Fitting a minibinder to a Clostridioides difficile repeat protein

An asparagine sits among the greasy side chains of this site, offering a hydrogen bond in otherwise oily surroundings. It belongs to the target, a tetratricopeptide repeat family protein from Clostridioides difficile. Facing it was a two-helix minibinder of 71 residues.

Target sequence: MYESFKKEFGINSMDLAQLKLNDFGLKYFKEVDLILKKAIAINPTDSKLYYAQACNYMNFDGFPGYSDTTYNALDSINKSLKYLDKNDSDYKKNASNIYNLKGVILMFHKRFDEAQQYLNKALYFNKDNEDPKYNLNTIKKHLN

Starting binder: MSKKEEIKELIKEVREKWIAVYPEMAAFILMKYSVALKEQGMSKEEAIKLYEEEMEALKHGRSPINNLKNY

Predicted structure:
């Protein structure tokens, strides 16, 4: 699909390619948003659905007119934490992933001190999670 | 039919759409750094480096596929 996109639009017209890319990517993210809202309406206390919703809201970042979606992502990840099942055999792995994503969302808001706190919490729940290690290093690179 | 089965079908559709959209995310990121290269004076080497870094970053917090894999 990426290679087909390049062939169809060429690299010569950045404005046209940007417009078509925005329409294509945004269509898929909007469709996913509707599907996730339907699933949440069926089970409004499922932590994994809100985690997926937060991820999808972050996918809207960079599209014109969608800068507010990273605030929606923060709300969704907090609901994922709210409904996290402590009796799940994967509880610690799930908590680690949720705290990592919350850290990432806070990085997008440039709230780097808070992001570090949640990324460290992600490592506390699962020391083998490579995602918060990568994200902490990203913050370190950007502080200077 | 059952609510659980209905959610499973919805999540299958989410996963399929995310798998289809990942190459388009790559195209979007490539476009962003192509503009930086051509219009904002970024060197070719820097643009390639940042493209590769942003593609790697997508793997480390924005891909929920594994969380939904066994739903």
């Amino acid at each position: 699909m990426y290679e087909s996109f390049k062939k169809e639009f060429g690299i010569n017209s950045m404005d046209l390619a940007q417009l078509k890319l925005n329409d294509f990517g945004l269509k898929y993210f909007k469709e996913v948003d509707l599907i996730l809202k339907k699933a949440i309406a069926i089970n409004p206390t499922d932590s994994k659905l809100y985690y997926a919703q937060a991820c999808n809201y972050m996918n809207f970042d960079g599209f014109p007119g969608y800068s507010d979606t990273t605030y929606n992502a923060l709300d969704s990840i907090n609901k994922s934490l709210k409904y996290l099942d402590k009796n799940d055999s994967d509880y610690k792995k799930n908590a680690s992933n949720i705290y990592n994503l919350k850290g990432v969302i806070l990085m997008f808001h440039k709230r780097f001190d808070e992001a570090q706190q949640y990324l460290n919490k992600a490592l506390y729940f699962n020391k083998d999670n490579e995602d918060p290690k990568y994200n902490l290093n990203t913050i370190k690179k950007h502080l200077n | 039919m059952s609510k659980k089965e209905e959610i499973k079908e919805l999540i299958k559709e989410v996963r399929e759409k995310w798998i289809a959209v990942y190459p388009e995310m790559a195209a979007f990121i490539l476009m962003k750094y192509s503009v930086a290269l051509k219009e904002q004076g970024m060197s070719k080497e820097e643009a390639i480096k940042l493209y590769e870094e942003e593609m790697e970053a997508l793997k480390h917090g924005r891909s929920p596929i594994n969380n939904l894999k066994n739903y």

Every structure and effect on binding here was computed, and none was measured. Each mutant was built on the best design so far, the incumbent, and compared with it. Substitutions always refer to the binder.

The first mutant changed leucine 37 to valine and arginine 62 to phenylalanine. Leu37 had no steady contact, while Arg62, on the second helix, hydrogen-bonded to the backbone of target Met58 and touched Phe108. The predicted complex was more stable, and this became the incumbent. Val37 stayed off the interface, but Phe62 lay against target Cys55, Met58, Asn59 and Val104. Burying the ring may have helped, though neither substitution was tested alone.

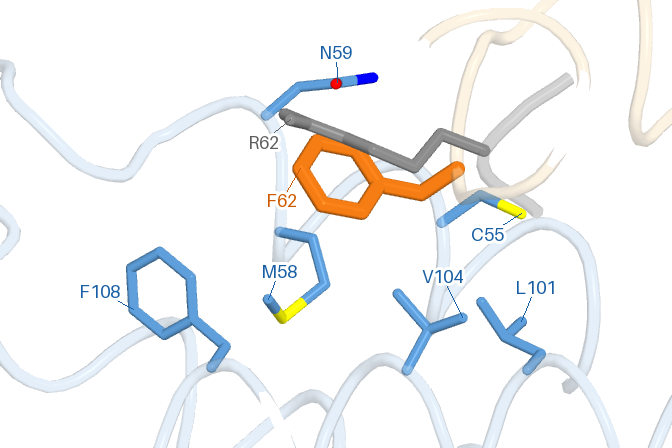
Arginine 62 to phenylalanine, with the old side chain gray, the new one orange, and target residues including Cys55, Met58 and Val104 blue. Dashes in these pictures mark polar contacts in a single prediction; the description keeps to bonds found in a majority of the models.

Next came leucine 10 to isoleucine and tyrosine 71 to serine. Leu10, on the first helix, touched target Ile35, Lys38 and Ala39, and the terminal Tyr71 touched target Lys48 and Tyr51. Much weaker binding was predicted. No reliable pose emerged, so poor fit of the branched isoleucine and loss of the ring remained guesses.

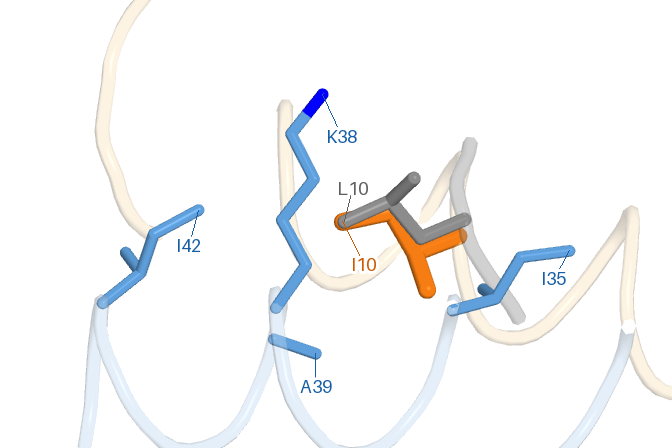
Leucine 10 to isoleucine, beside target Ile35, Lys38, Ala39 and Ile42.

Another mutant combined isoleucine 7 to tryptophan, glutamate 24 to tryptophan, methionine 31 to glutamate and glutamate 56 to phenylalanine. On the target, the isoleucine met Ile42, Asn43 and Leu49, the first glutamate met Phe24, the methionine met Tyr2 and Ala17, and the second glutamate grazed Tyr134. Binding would probably be severely compromised. The binder could not be placed with confidence, perhaps because of the added bulk or the relocated negative charge.

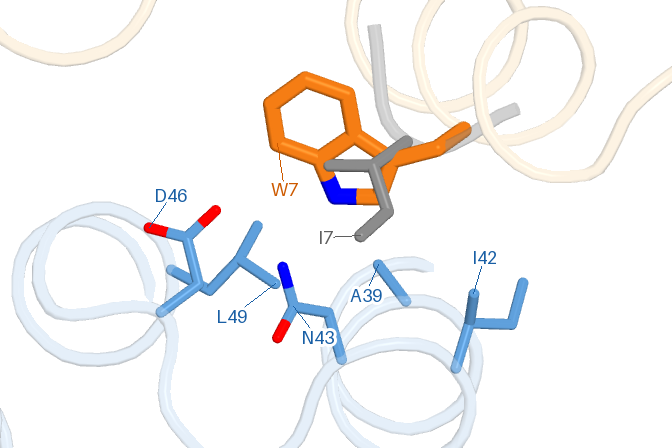
Isoleucine 7 to tryptophan, near target Ile42, Asn43 and Leu49.

Valine 35 to serine and glutamate 39 to aspartate altered the end of the first helix, where only the valine touched the target, at Met14. Predicted affinity was about the same, and the incumbent stayed. Neither new residue held a contact, suggesting that the valine's contribution was small.

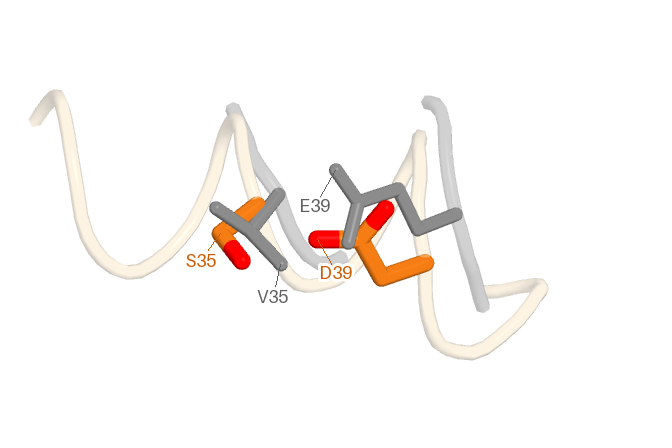
Valine 35 to serine and glutamate 39 to aspartate, with the old binder laid onto the new pose.

Glutamate 13 to methionine, valine 14 to isoleucine and lysine 17 to glutamine arrived with tyrosine 71 to glutamine. The first three positions together covered target Val32, Ile35 and Leu36, with Lys17 forming a salt bridge to target Glu31. Tyr71 rested on target Lys48 and Tyr51. The modelled binder was far looser, with no trustworthy pose. Losing the charge pair or crowding the helix face could have been responsible.

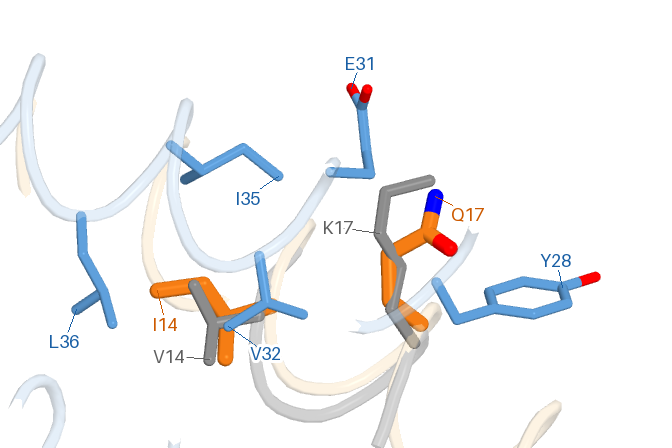
Lysine 17 to glutamine and valine 14 to isoleucine, opposite target Glu31, Val32, Ile35 and Leu36.

Isoleucine 7 to alanine was paired with valine 35 to glutamate. Ile7 nestled among target Ile42, Asn43 and Leu49, and Val35 touched target Met14. The computed complex was far less stable. Ala7 only brushed target Asn43, while Glu35 still reached Met14. Lost hydrophobic packing was a plausible cause, as was a charge against a greasy side chain.

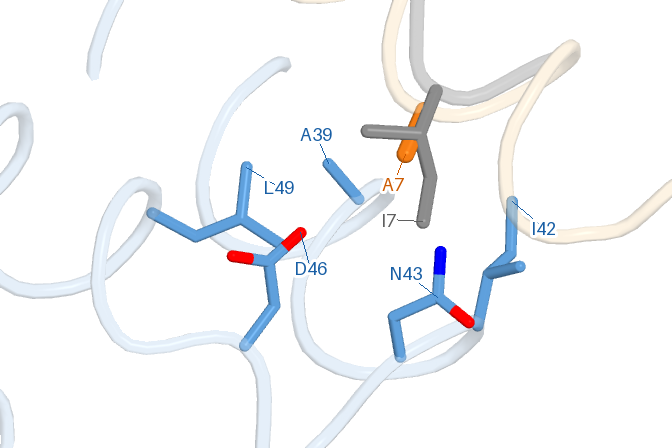
Isoleucine 7 to alanine, with target Ile42, Asn43 and Leu49.

Alanine 20 to proline and glutamate 24 to methionine changed residues lying on target Tyr28 and Phe24, respectively. Expected binding was on par with the incumbent, which was retained. Both contacts survived and Met24 added target Gly25, but binder Ile7, Val14 and Trp18 each lost some packing, so gains and losses may have cancelled.

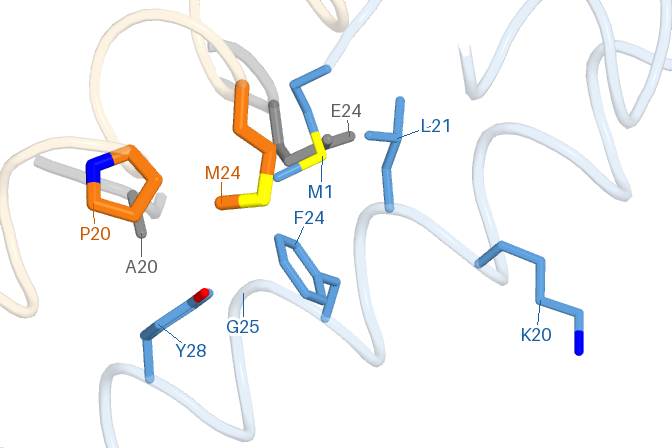
Glutamate 24 to methionine and alanine 20 to proline, by target Phe24, Gly25 and Tyr28.

Then came valine 35 to tyrosine and glycine 61 to alanine. Val35 touched target Met14, and Gly61 skimmed target Leu101 and Val104. Binding would probably be greatly improved, and both substitutions were carried forward. Tyr35 kept the Met14 contact and Ala61 had no steady partner. Elsewhere, binder Lys17, Met25 and His60 picked up target Tyr28, Leu21 and Glu130, respectively, while some second-helix contacts went. The binder may have settled differently, since the substituted residues' own contacts did not explain the gain.

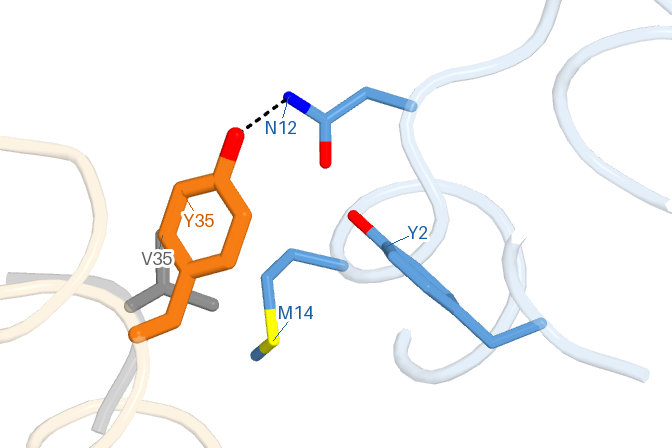
Valine 35 to tyrosine near target Tyr2, Asn12 and Met14, with the old binder laid onto the new pose.

Proline 23 to methionine, methionine 31 to lysine, glutamine 40 to glutamate and leucine 50 to lysine followed together. Of the old residues, only Met31 held a contact, with target Met14. Per the model, affinity rose, making this the incumbent. Lys31 kept that contact, the others stayed clear, and binder Ala20 gained target Phe24. Removing a proline from a helix may have helped, but the contacts offered little explanation.

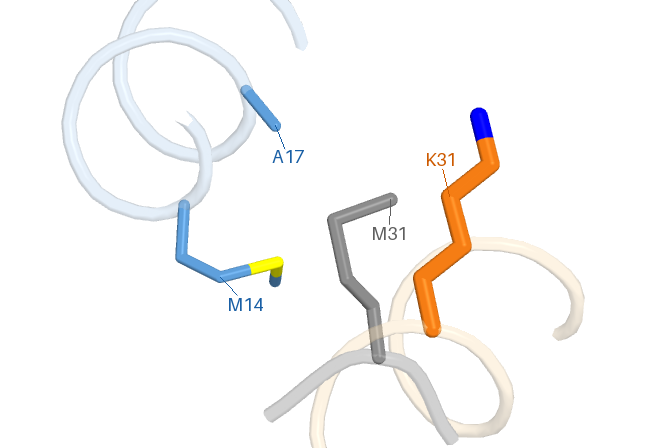
Methionine 31 to lysine, beside target Met14 and Ala17.

Glutamate 6 to tryptophan came with histidine 60 to valine. Glu6 leaned on target Ile42, while His60 touched target Glu130 and Tyr134 and hydrogen-bonded to Asp131. Predicted binding was level with the incumbent, so neither was kept. Trp6 still met target Ile42, and Val60 sat against target Asp131 and Tyr134 without the hydrogen bond, which appeared dispensable in this pairing.

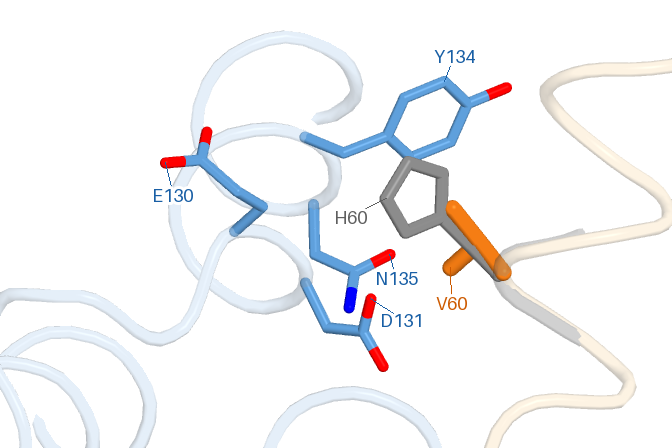
Histidine 60 to valine, among target Glu130, Asp131, Tyr134 and Asn135.

The next mutant took lysine 17 to arginine, phenylalanine 28 to isoleucine, lysine 32 to methionine and phenylalanine 62 to aspartate. Lys17 paired with target Glu31, and Phe28 covered target Met14, Ala17, Gln18 and Leu21. Lys32 grazed target Met14, and Phe62 by now only brushed target Phe29. The modelled complex was less stable. Arg17 preserved the salt bridge and Met32 found target Phe5, but Ile28 hardly reached target Leu21 and Asp62 had no steady partner. Binder Lys31 and Tyr35 also left target Met14, so uncovering that patch may have been costly.

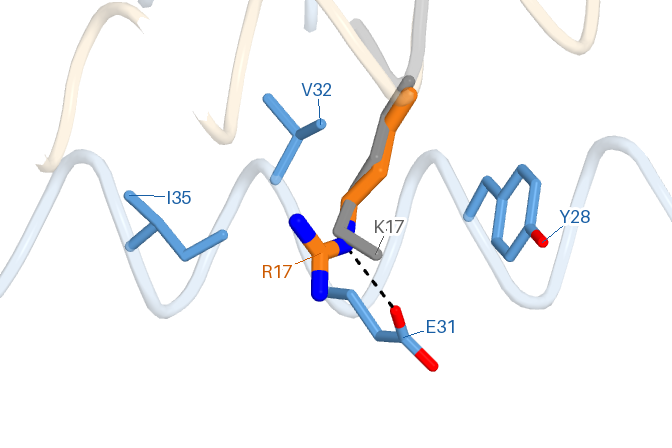
Lysine 17 to arginine, with target Tyr28, Glu31, Val32 and Ile35.

Phenylalanine 28 to methionine replaced the same ring, alongside alanine 57 to phenylalanine, at a position just within reach of target Tyr134. Expected binding matched the incumbent, which stayed. Met28 moved to target Asn22 and contacts with Met14 again fell away, but Phe57 met target Tyr2, Phe5, Lys6 and Ile11. One patch was possibly traded for another.

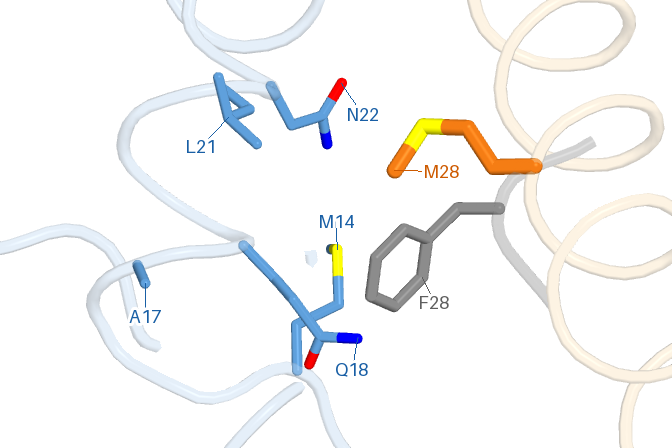
Phenylalanine 28 to methionine, near target Met14, Leu21 and Asn22.

Glutamate 13 to glycine accompanied tryptophan 18 to tyrosine. Glu13 touched target Ile35. Trp18 lay among target Phe29, Val32, Ala52 and Cys55 and hydrogen-bonded to Asn56, the asparagine in oily surroundings. Binding would probably be compromised. Gly13 lost its contact, while Tyr18 hydrogen-bonded to target Asn56 and Asn59 but no longer reached Ala52 or Cys55. The added bond apparently could not offset a smaller ring, a helix-loosening glycine, or both.

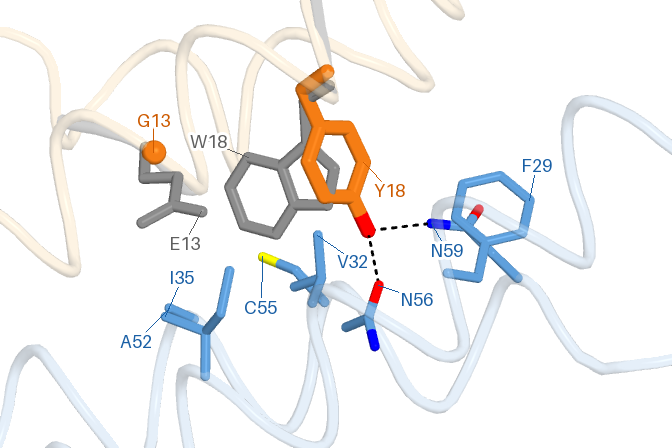
Tryptophan 18 to tyrosine and glutamate 13 to glycine, with target Phe29, Ile35, Asn56 and Asn59.

Alanine 20 to isoleucine, glutamate 24 to methionine, tyrosine 35 to valine and proline 64 to histidine were tried together. On the target, the first two positions covered Phe24 and Tyr28, the tyrosine met Met14, and the proline met Tyr51 and Cys55. Computed affinity hardly changed, and the incumbent remained. Those contacts persisted, with Met24 adding target Leu21. That valine could return here cautioned against crediting Tyr35 alone for the earlier gain.

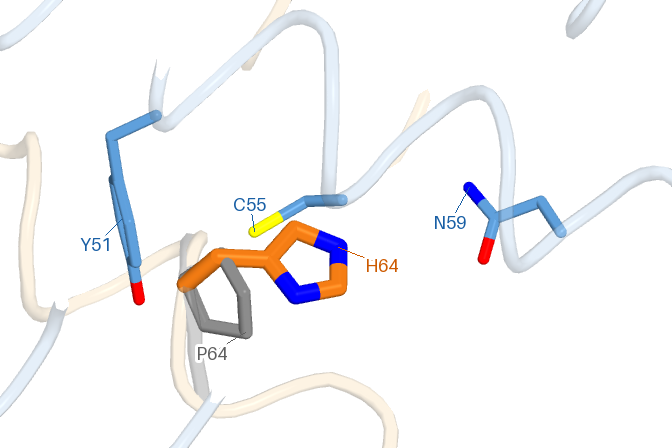
Proline 64 to histidine, beside target Tyr51, Cys55 and Asn59.

Isoleucine 11 to alanine and tyrosine 71 to glutamine changed residues that both touched target Leu49. Tyr71 also lay on target Lys48 and hydrogen-bonded to Asp46. The binder was predicted to be looser. Gln71 kept the hydrogen bond and the Lys48 contact, but neither new residue reached Leu49, pointing to lost hydrophobic cover.

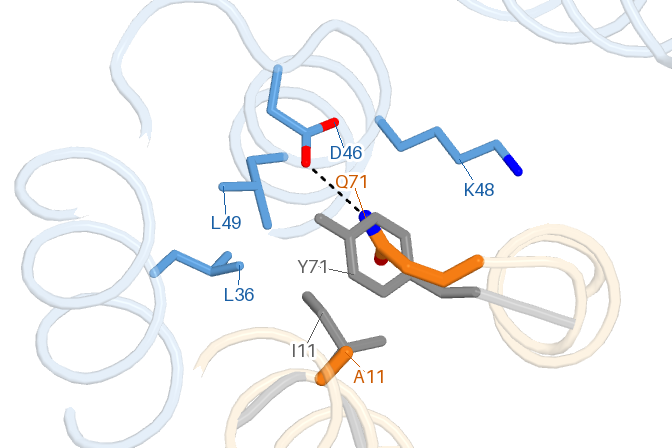
Tyrosine 71 to glutamine and isoleucine 11 to alanine, around target Leu36, Asp46, Lys48 and Leu49.

Alanine 20 to proline and glutamate 24 to methionine returned with valine 21 to methionine and lysine 31 to methionine. Val21 sat among target Phe24, Gly25, Tyr28 and Phe29, with binder Ala20 and Glu24 on the same patch, while Lys31 touched target Met14. The predicted complex was less stable. Met21 retained only target Gly25, whereas the other positions kept their partners. A long side chain may have fitted these rings less well than compact valine, though that change was not isolated.

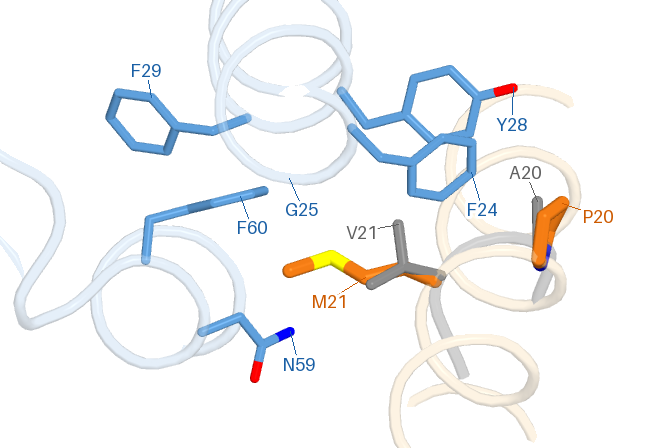
Valine 21 to methionine and alanine 20 to proline, facing target Phe24, Gly25, Tyr28 and Phe29.

Methionine 25 to leucine was paired with asparagine 67 to alanine. Met25 touched target Leu21, and Asn67 hydrogen-bonded to target Tyr51 and touched Asn97. Expected binding was on par with the incumbent, so neither was adopted. Leu25 still met target Leu21 and Ala67 rested on target Tyr51, suggesting that simple packing sufficed.

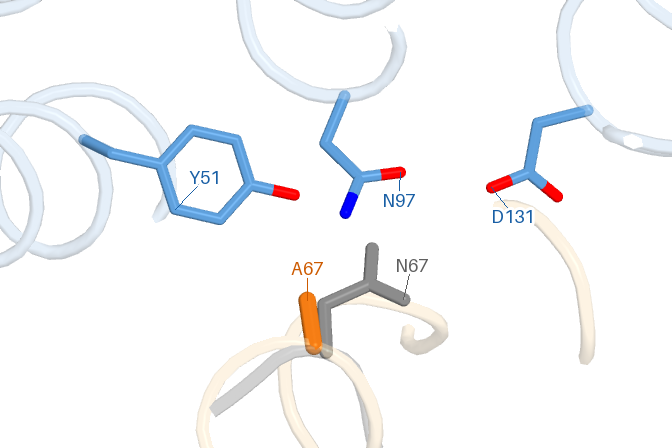
Asparagine 67 to alanine, near target Tyr51, Asn97 and Asp131.

The best design overall carried Met23, Lys31, Tyr35, Val37, Glu40, Lys50, Ala61 and Phe62. It was predicted to bind far better than the start, with a confidently modelled interface.

Final binder: MSKKEEIKELIKEVREKWIAVYMEMAAFILKKYSYAVKEEGMSKEEAIKKYEEEMEALKHAFSPINNLKNY

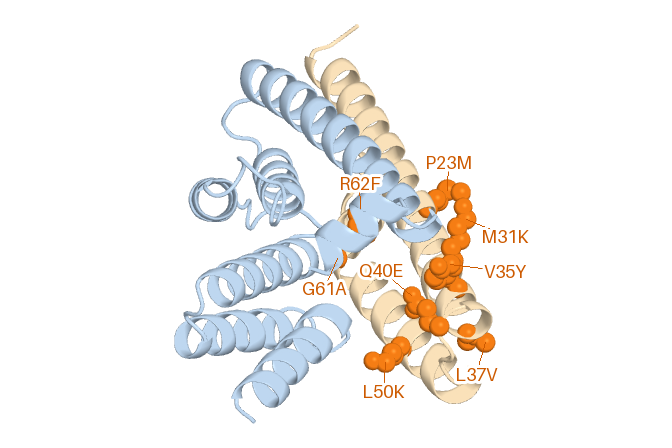
The final complex, with the target pale blue, the binder pale orange, and side chains that differ from the start as orange spheres.

The predictions favored a binder whose first helix carried most of the interface: aliphatic Ile7, Leu10, Ile11 and Val14 along the target surface from Val32 to Leu49, a positive residue at 17 opposite target Glu31, and the broad ring of Trp18 bonded to target Asn56. They also favored compact Val21 against the target's aromatic cluster, Phe28 over target Met14 and Leu21 unless packing was gained elsewhere, and a terminal Tyr71 reaching both target Asp46 and Leu49. Binder positions 20, 24, 25, 60, 64 and 67 tolerated some variety. Because substitutions always came in groups, these assignments remained inferences. The clearest thing to avoid was shrinking the main hydrophobic side chains, even when a hydrogen bond was kept or added.